# A nanobody interface with bacterial holo-[acyl-carrier-protein] synthase

The starting design is a nanobody (VHH) that lies against a largely helical surface of bacterial holo-[acyl-carrier-protein] synthase, engaging it through both its framework and its complementarity-determining regions (CDRs). All structures and binding outcomes described here come from computation, and none has been measured.

Target sequence: MNFIGHGIDLVACERIRVILEKEGSPFEARVFTPAEIAYCRRKKDPVPHFAARFAAKEAYGKAMGVGLGASGDLLEVEVVHDEKGAPHLRLAGRAKELLEAAGGRAVLSLSHDGAFATASVIIFGA

Starting nanobody: QVQLQESGGGVVGPGGSLRLACAFSGRIDGIEFIAWFRQTPGEERDFVAAIRWIGGRTSYGDFVEGRFTITRDNAKNTVNLQMNFLKPEDTADYYCAAYVYLGGGPSEYYWGQGTQVTVSS

Computed backbone of the complex, before any changes:
């Protein structure tokens, strides 16, 4: 198993809260997939969950070494959950193509506590 | 406000197919995406699929596993859900929803009445 890359990102929940409350859906819809929105909006306080997903998308870009800047790139990196509730990444478009070209598999860990959310992405090759 | 009406629900055997339609009319300003959700008694609504209003990018829930396809038919003003390889676990009330941003606050879902899908074992 070959190590390819590692990314970590830390996101202040209040930054996400301010953006979501003042600017509304353009940020939300530009950054998060409908599936992610549905998951987050089901929570009593959706903000830490949005922050964690934002962190996951940024961490993926850092792990690949290419960065994710455009809103379309962020939509290609989706946080999903298996039947046990464990989070995973589902990739589409260019993000998927880059991972496959590297022969890689991405592993995700998320956490949020209080004012912050964080994500760690590790990419392994065969 | 946008008006949504589901149709196409029914009873089918395992492995069968159904095609749901969500007819939309009324005020369509600010629609971000049209989505399908499903709900079994005593459970929260689960996300099934969505299609973005602009650009048509699609999104699917994990349990779909390539079995469902969401499309938009501009000629009929519908958003359709083609459901193939149906399983008893897919039995639920299926709801169409529009996710709408009108400015000045968070986006909101506007819901249809639902259509029942039953997959008999």
């Amino acid at each position: 198993m070959n190590f390819i890359g590692h990314g970590i990102d830390l996101v202040a929940c209040e930054r996400i809260r301010v953006i979501l409350e003042k600017e509304g859906s353009p940020f939300e819809a530009r950054v998060f997939t409908p599936a992610e929105i549905a998951y987050c909006r089901r929570k009593k306080d959706p903000v830490p969950h949005f922050a964690a997903r934002f962190a996951a998308k940024e961490a993926y870009g850092k792990a690949m070494g290419v960065g994710l800047g455009a809103s379309g790139d962020l939509l290609e990196v989706e946080v999903v959950h298996d039947e046990k509730g464990a989070p995973h990444l589902r990739l589409a478009g260019r993000a998927k193509e880059l991972l496959e070209a590297a022969g890689g598999r991405a592993v995700l860990s998320l956490s949020h506590d209080g004012a912050f959310a964080t994500a760690s992405v590790i990419i392994f090759g065969a | 406000q946008v008006q949504l009406q589901e149709s196409g629900g029914g009873v089918v055997g395992p492995g069968g197919s159904l095609r749901l339609a969500c007819a939309f009319s009324g005020r369509i300003d600010g629609i971000e995406f049209i989505a399908w959700f499903r709900q079994t008694p005593g459970e929260e609504r689960d996300f099934v699929a969505a299609i973005r209003w602009i650009g048509g990018r699609t999104s699917y829930g994990d349990f779909v596993e390539g079995r469902f396809t969401i499309t938009r038919d501009n000629a009929k003003n519908t958003v359709n859900l083609q459901m193939n390889f149906l399983k008893p676990e897919d039995t639920a009330d299926y709801y169409c929803a529009a996710y709408v941003y009108l400015g000045g606050g968070p986006s909101e879902y506007y819901w249809g009445q639902g259509t029942q899908v039953t997959v008999s074992s």

Numbering is sequential along each chain rather than by an antibody scheme, and residues belong to the nanobody unless identified as the target's.

At the centre of the interface, F33, F47, A50 and S59 gather around target P34, while F37 and F47 cover target A38. R52 in CDR2 hydrogen-bonds to the backbone of target A29, and E32 and S107 both bond to target S25. In CDR3, Y99 lies against target E28 and I37, and Y101 runs along target G24 to P26. The framework adds salt bridges, from E44 and D46 to target R42 and from D62 to target R90.

Each mutant is built on and compared with the current lead, the best design so far, which is initially the starting nanobody.

## 1. G104->R + P106->D

Two CDR3 residues with no steady target contact are exchanged for charged ones. Computed binding goes down sharply, and the mutant cannot be placed reliably on the target. Direct contacts do not explain this, although glycine and proline strongly influence backbone shape and their replacement may rearrange the loop.

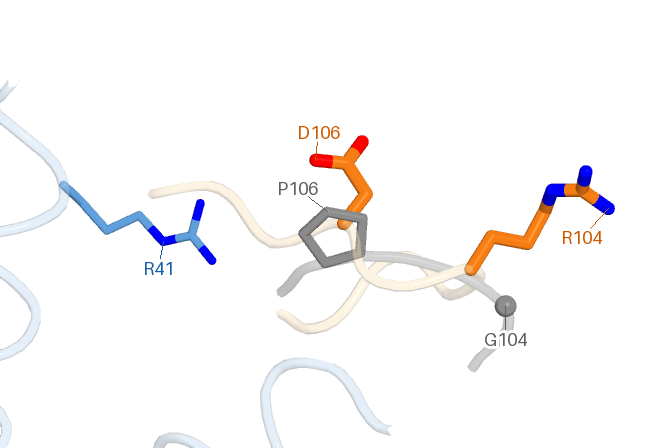
G104->R + P106->D near target R41, with old side chains in gray, new ones in orange and target residues in blue. Throughout, dashed lines are the polar contacts of just the one model drawn; the text counts only contacts that most of the models share.

## 2. R52->M + Y109->L

R52 bonds to the backbone of target A29, while Y109 in CDR3 only grazes target I37 and A38. The pair is predicted to be very harmful, leaving no dependable binding orientation. Methionine is long and flexible but cannot donate arginine's hydrogen bond, which is one plausible cause.

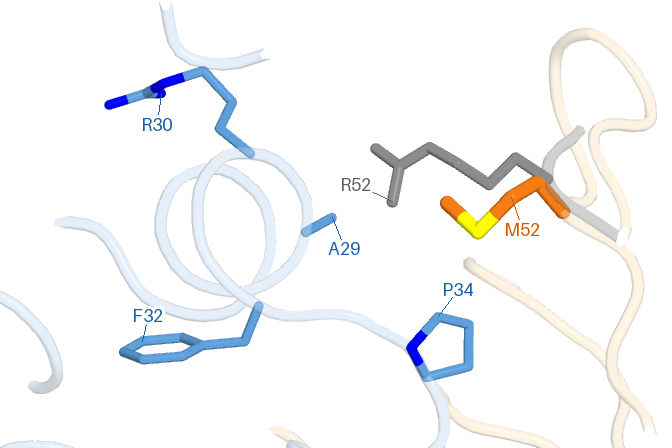
R52->M beside target A29, R30, F32 and P34.

## 3. S107->T + Y109->H

In CDR3, S107 hydrogen-bonds to target S25, and Y109 sits at the fringe of target I37 and A38. A large fall in computed binding follows, with no well-defined complex. Threonine keeps the hydroxyl, so its extra methyl group or the more polar ring at 109 may be responsible.

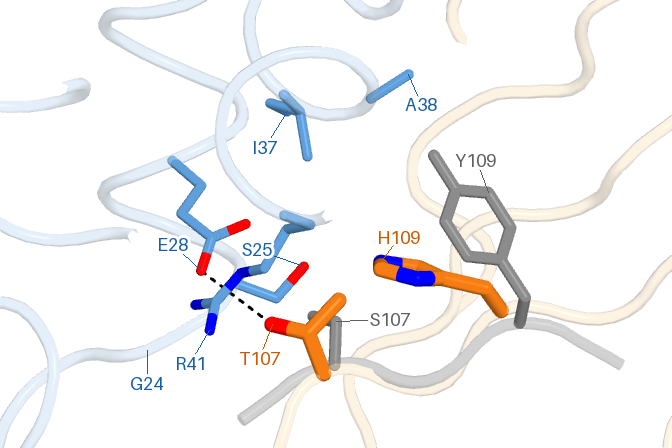
S107->T + Y109->H among target S25, E28, I37, A38 and R41.

## 4. E32->D + S107->A

Both old residues hydrogen-bond to target S25. The substitutions shorten the CDR1 acid by one methylene and remove the CDR3 hydroxyl. Computed binding goes up markedly, and this mutant becomes the current lead.

D32 and A107 make only glancing contact, but CDR2 engages more fully. R52 adds a bond to the backbone of target F32 and rests against target P34, while R57 forms a salt bridge with target D73. Smaller side chains near target S25 may let the nanobody settle closer elsewhere, though neither substitution can be credited alone.

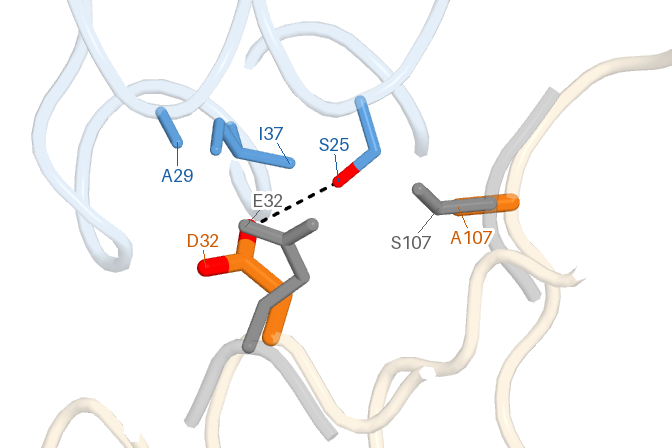
E32->D + S107->A with target S25, A29 and I37.

## 5. D32->E + R52->N + P106->M

D32 lightly touches target S25, A29 and I37, R52 bonds to the backbone of target A29 and F32, and P106 has no steady partner. Together, the substitutions are predicted to be strongly harmful.

E32 recovers its bond to target S25, but N52 scarcely reaches target P34, and S59 loses a bond to the backbone of target A35. Asparagine is probably too short to stand in for arginine, and restoring glutamate may also undo part of the earlier gain.

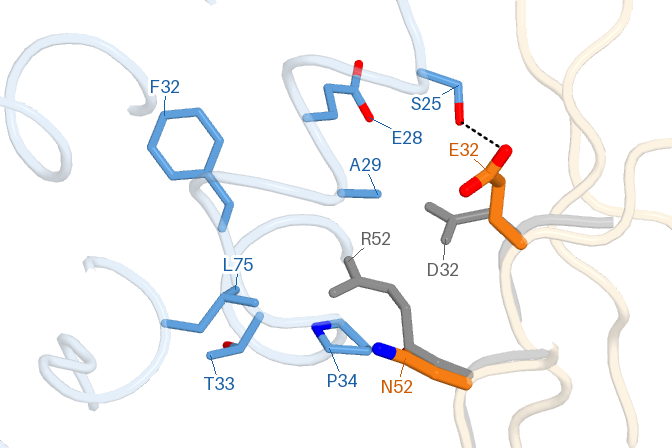
R52->N + D32->E facing target S25, A29, F32 and P34.

## 6. F33->W + R52->H

F33 in CDR1 and R52 both lie against target P34, with R52 also holding the nearby target backbone. Computed binding drops steeply, and no convincing complex emerges. Tryptophan may crowd the proline, while histidine lacks arginine's reach.

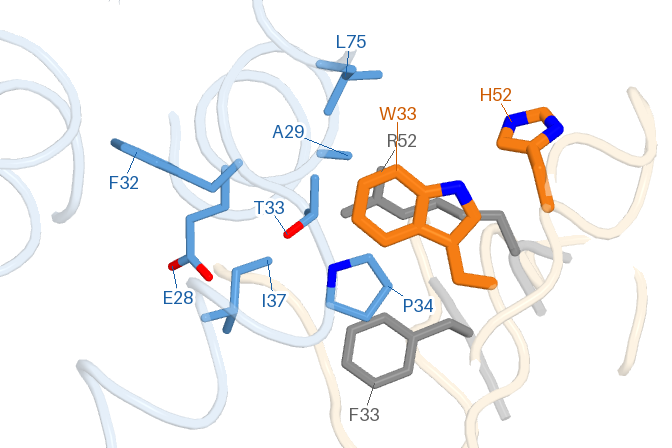
R52->H + F33->W around target A29, F32, P34 and I37.

## 7. R52->W + R57->N + S59->G

These substitutions all fall in CDR2. Alongside the backbone bonds of R52, R57 pairs with target D73 and leans on target L75, and S59 contacts target P34 and the backbone of target A35. The combination is predicted to be very harmful.

The nanobody adopts a different orientation, with W52 against target A38 and R42, and N57 and G59 merely brushing target R42 and R41, respectively. The shift suggests that the polar contacts of CDR2 help fix where the nanobody sits.

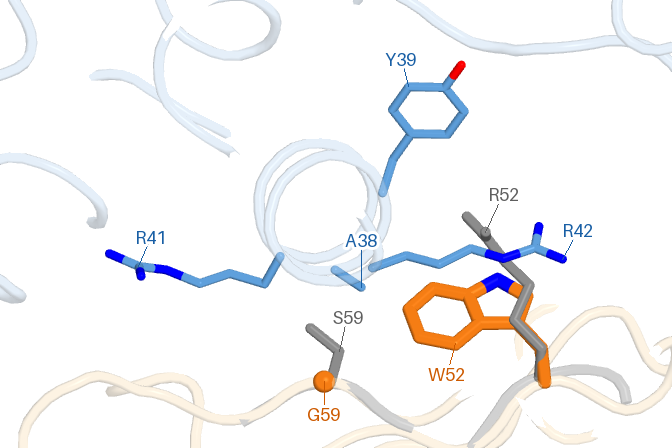
R52->W + S59->G with target A38, Y39, R41 and R42, the old binder laid onto the new pose.

## 8. F33->H + Y101->L + Y109->P

Three aromatic residues change: F33 against target P34, Y101 against target S25 and P26, and Y109 at the edge of target I37 and A38. Computed binding goes far down, and the placement becomes uncertain. The loss of broad hydrophobic rings may contribute, as may a proline that constrains the CDR3 backbone.

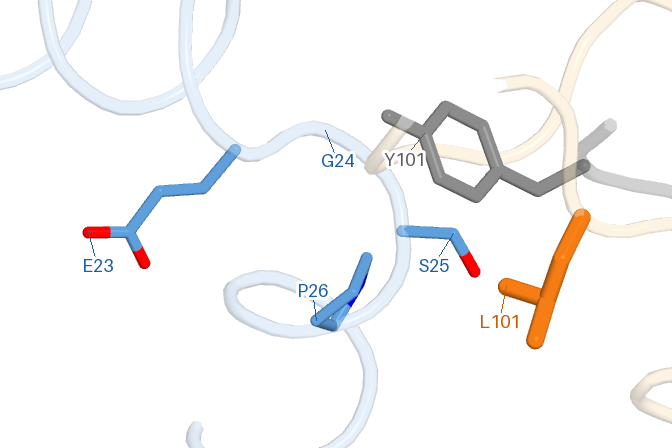
Y101->L near target E23, G24, S25 and P26, the mutant laid onto the earlier design's pose.

## 9. D32->S + R52->K + Y101->G

In the current lead, D32 makes only light contact, R52 bonds to the backbone of target A29 and F32, and Y101 covers target S25 and P26. Computed binding goes down, though less severely than in the preceding mutant.

K52 keeps the bond to target A29 but not to target F32. S32 bonds to target S25 and A107 settles against it, whereas G101 hardly reaches it. Lysine seems a partial substitute, offering length and charge without the broad guanidinium group that can span neighbouring carbonyls.

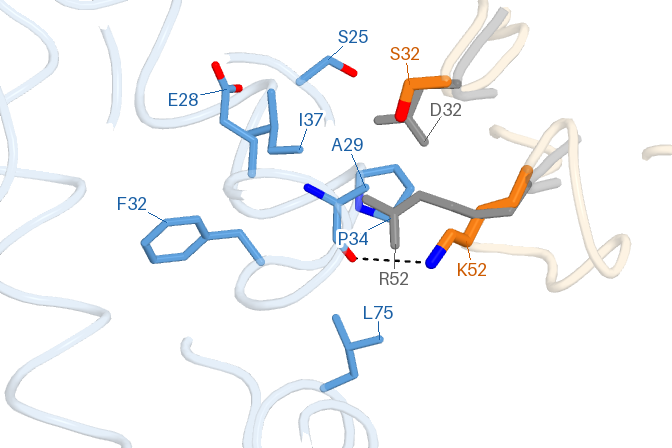
R52->K + D32->S alongside target S25, A29, F32 and P34.

## 10. R52->I + P106->Q

Isoleucine replaces the arginine that bridges target A29 and F32, and glutamine replaces a proline with no steady contact. The predicted harm is large. I52 still meets target P34 but makes no hydrogen bonds, Q106 finds no partner, and Y99 loses its packing against target E28. Hydrophobic contact alone appears insufficient at position 52.

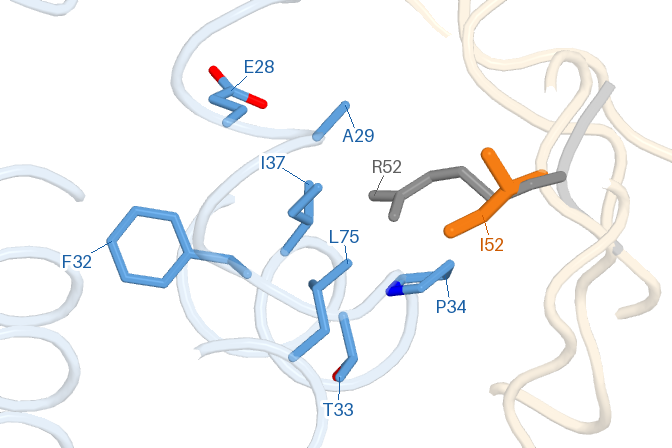
R52->I with target E28, A29, F32 and P34.

## 11. D32->Y + R57->I + Y101->H

D32 skims the target around A29, R57 engages target D73 and L75, and Y101 lies over target S25 and P26. With all three replaced, computed binding falls a long way.

Y32 and H101 meet target A29 and G24, respectively, but I57 has no lasting contact. The unchanged R52 also loses its packing and its bond to target F32. A bulky residue at 32 may displace it, compounding the loss of the salt bridge.

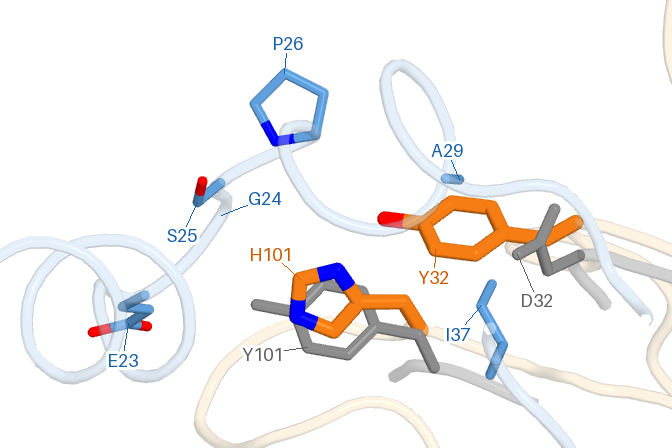
Y101->H + D32->Y near target G24, S25, P26 and A29.

## 12. W53->L + P106->K

Neither W53 in CDR2 nor P106 in CDR3 touches the target consistently. The pair is predicted to be helpful and is carried forward in the current lead.

L53 and K106 likewise lack steady partners, although Y101 now rests against target E28. The benefit is presumably indirect, perhaps through loop shape, and the contacts do not reveal which substitution supplies it.

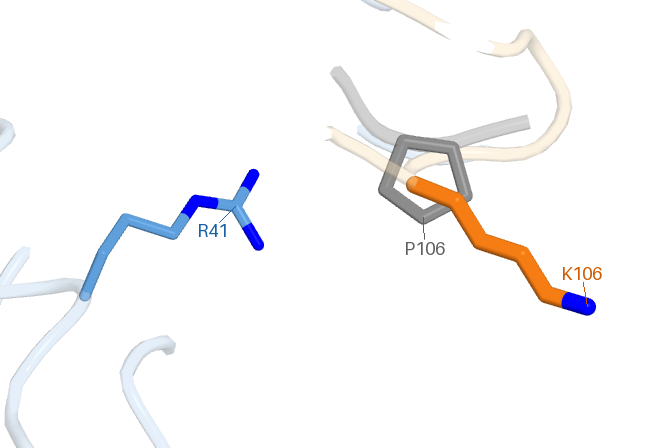
P106->K near target R41.

## 13. R52->Y + R57->F + Y109->I

In this lead, R52 retains its bonds to target A29 and F32, R57 lies against target L75, and Y109 grazes target I37 and A38. Computed binding goes down substantially.

The modelled interface nevertheless remains extensive. Y52 keeps the packing and the bond to target F32, F57 covers target T33, P34 and L75, and Y101 and A107 gain contacts with target L20 and R41. However, the bond to target A29 disappears, I109 loses touch, and Y101 leaves target E28. These changes do not readily explain so large a fall, and the removal of two positive charges may also matter.

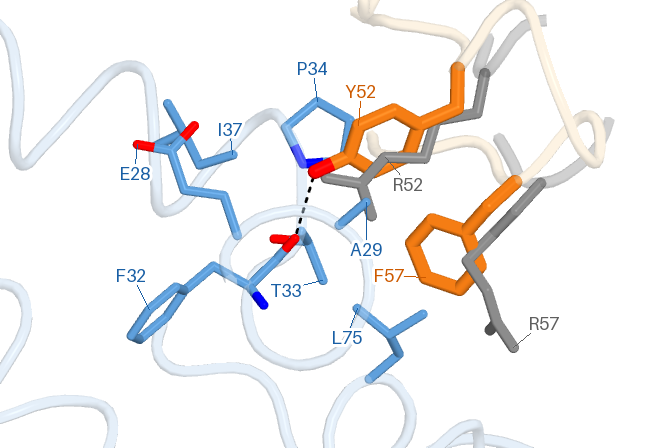
R52->Y + R57->F against target A29, F32, T33, P34 and L75.

## 14. Y99->D + G105->Y

Y99 hydrogen-bonds to target E28 and R41 and lies against target I37 and R41, while G105 makes a main-chain bond with target L20. Replacing both is predicted to be highly harmful, and no reliable arrangement is found. Aspartate would remove the ring and put negative charge near target E28, and tyrosine may not fit the turn that glycine allows.

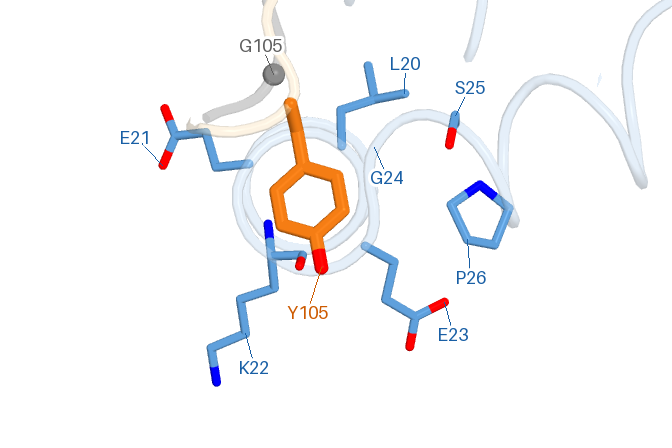
G105->Y beside target L20 to P26, the mutant laid onto the earlier design's pose.

## 15. S59->N + G104->D + Y109->F

S59 touches target P34 and bonds to the backbone of target A35. G104 only brushes target L20 and E21, as Y109 does target I37 and A38. Computed binding goes up, making this mutant the current lead.

N59 preserves the serine's contacts and adds a hydrogen bond to target E78. F109 sits against target A38, while D104 stays peripheral. Elsewhere, D62 closes against target R90 and Y101 bonds to the backbone of target L20. There are possible costs: D32 approaches the like-charged target E28, and F47 and Y101 lose packing with target A38 and E28, respectively. The longer amide and the less polar ring are both plausible contributors to the gain, but their effects are not separated.

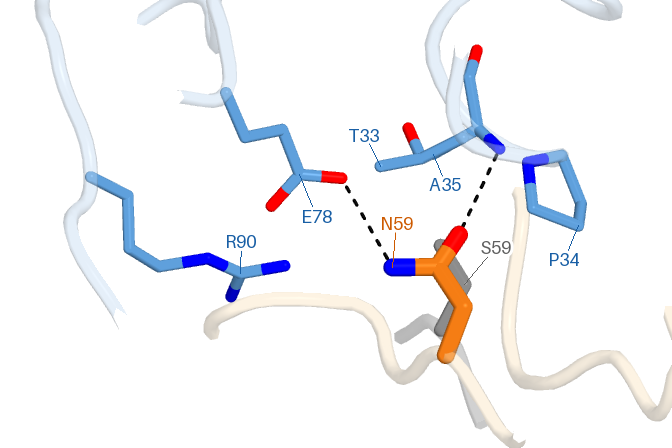
S59->N among target T33, P34, A35, E78 and R90.

## 16. A50->V + F109->Y

A50 in CDR2 contacts target P34, and F109 contacts target A38. Enlarging both sends computed binding sharply down and leaves the docking unresolved. Because earlier leads accommodate tyrosine at 109, the likelier cause is that branched valine overfills the space beside the proline, although it is not tested alone.

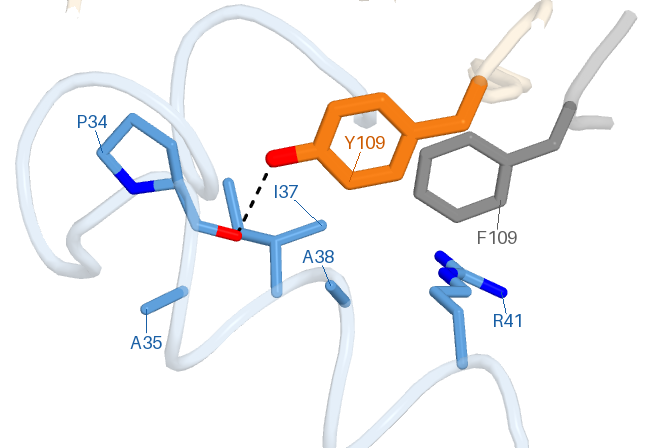
F109->Y with target P34, A35, I37, A38 and R41.

## 17. R52->H + Y99->V

R52 holds the backbone of target A29 and F32, while Y99 contacts target E28, I37 and R41. The substitutions are predicted to be severely harmful, and the mutant has no trustworthy placement. Histidine probably cannot span the same carbonyls, and valine offers neither the ring nor the hydroxyl of tyrosine.

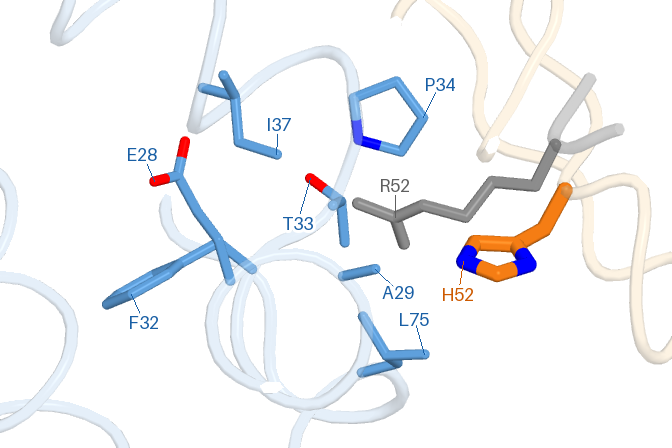
R52->H beside target E28, A29, F32 and P34.

## The best design and what the target favors

Mutant 15 is the best design overall, with predicted binding far better than that of the start. It carries E32->D + W53->L + S59->N + G104->D + P106->K + S107->A + Y109->F, and its interface is modelled with confidence.

Final sequence: QVQLQESGGGVVGPGGSLRLACAFSGRIDGIDFIAWFRQTPGEERDFVAAIRLIGGRTNYGDFVEGRFTITRDNAKNTVNLQMNFLKPEDTADYYCAAYVYLGDGKAEFYWGQGTQVTVSS

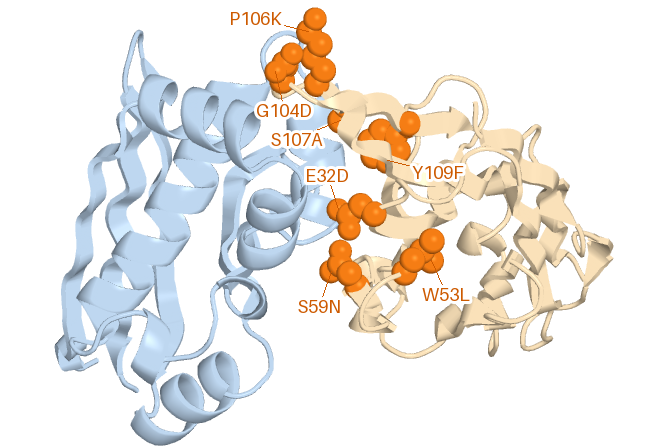
The whole final complex, with the target in pale blue, the nanobody in pale orange and side chains that differ from the start as orange spheres.

The predictions favor a close hydrophobic fit over the target helix bearing P34, A35, I37 and A38, supplied by F33, F37, F47, F109 and a small A50. Beside this patch they favor arginine at 52, which reaches the backbone of target A29 and F32. Every mutant that replaces it fares worse, the lysine-containing one least so, although each also carries other substitutions.

Around this core, the favored residues are polar and complementary: R57 for target D73, N59 for target E78, and the framework acids E44 and D62 for target R42 and R90. Tyrosines combine packing with hydrogen bonding, Y99 at target E28 and R41 and Y101 along target L20 to S25. Short side chains at 32 and 107 are favored as a pair, even at the expense of bonds to target S25.

The predictions argue against added bulk at 32, 33 or 50, against losing the CDR2 arginines, and against removing the rings at 99 and 101, with the caution that all these inferences rest on combined substitutions. Loop positions without steady contacts also deserve care, since changing them can move computed binding in either direction.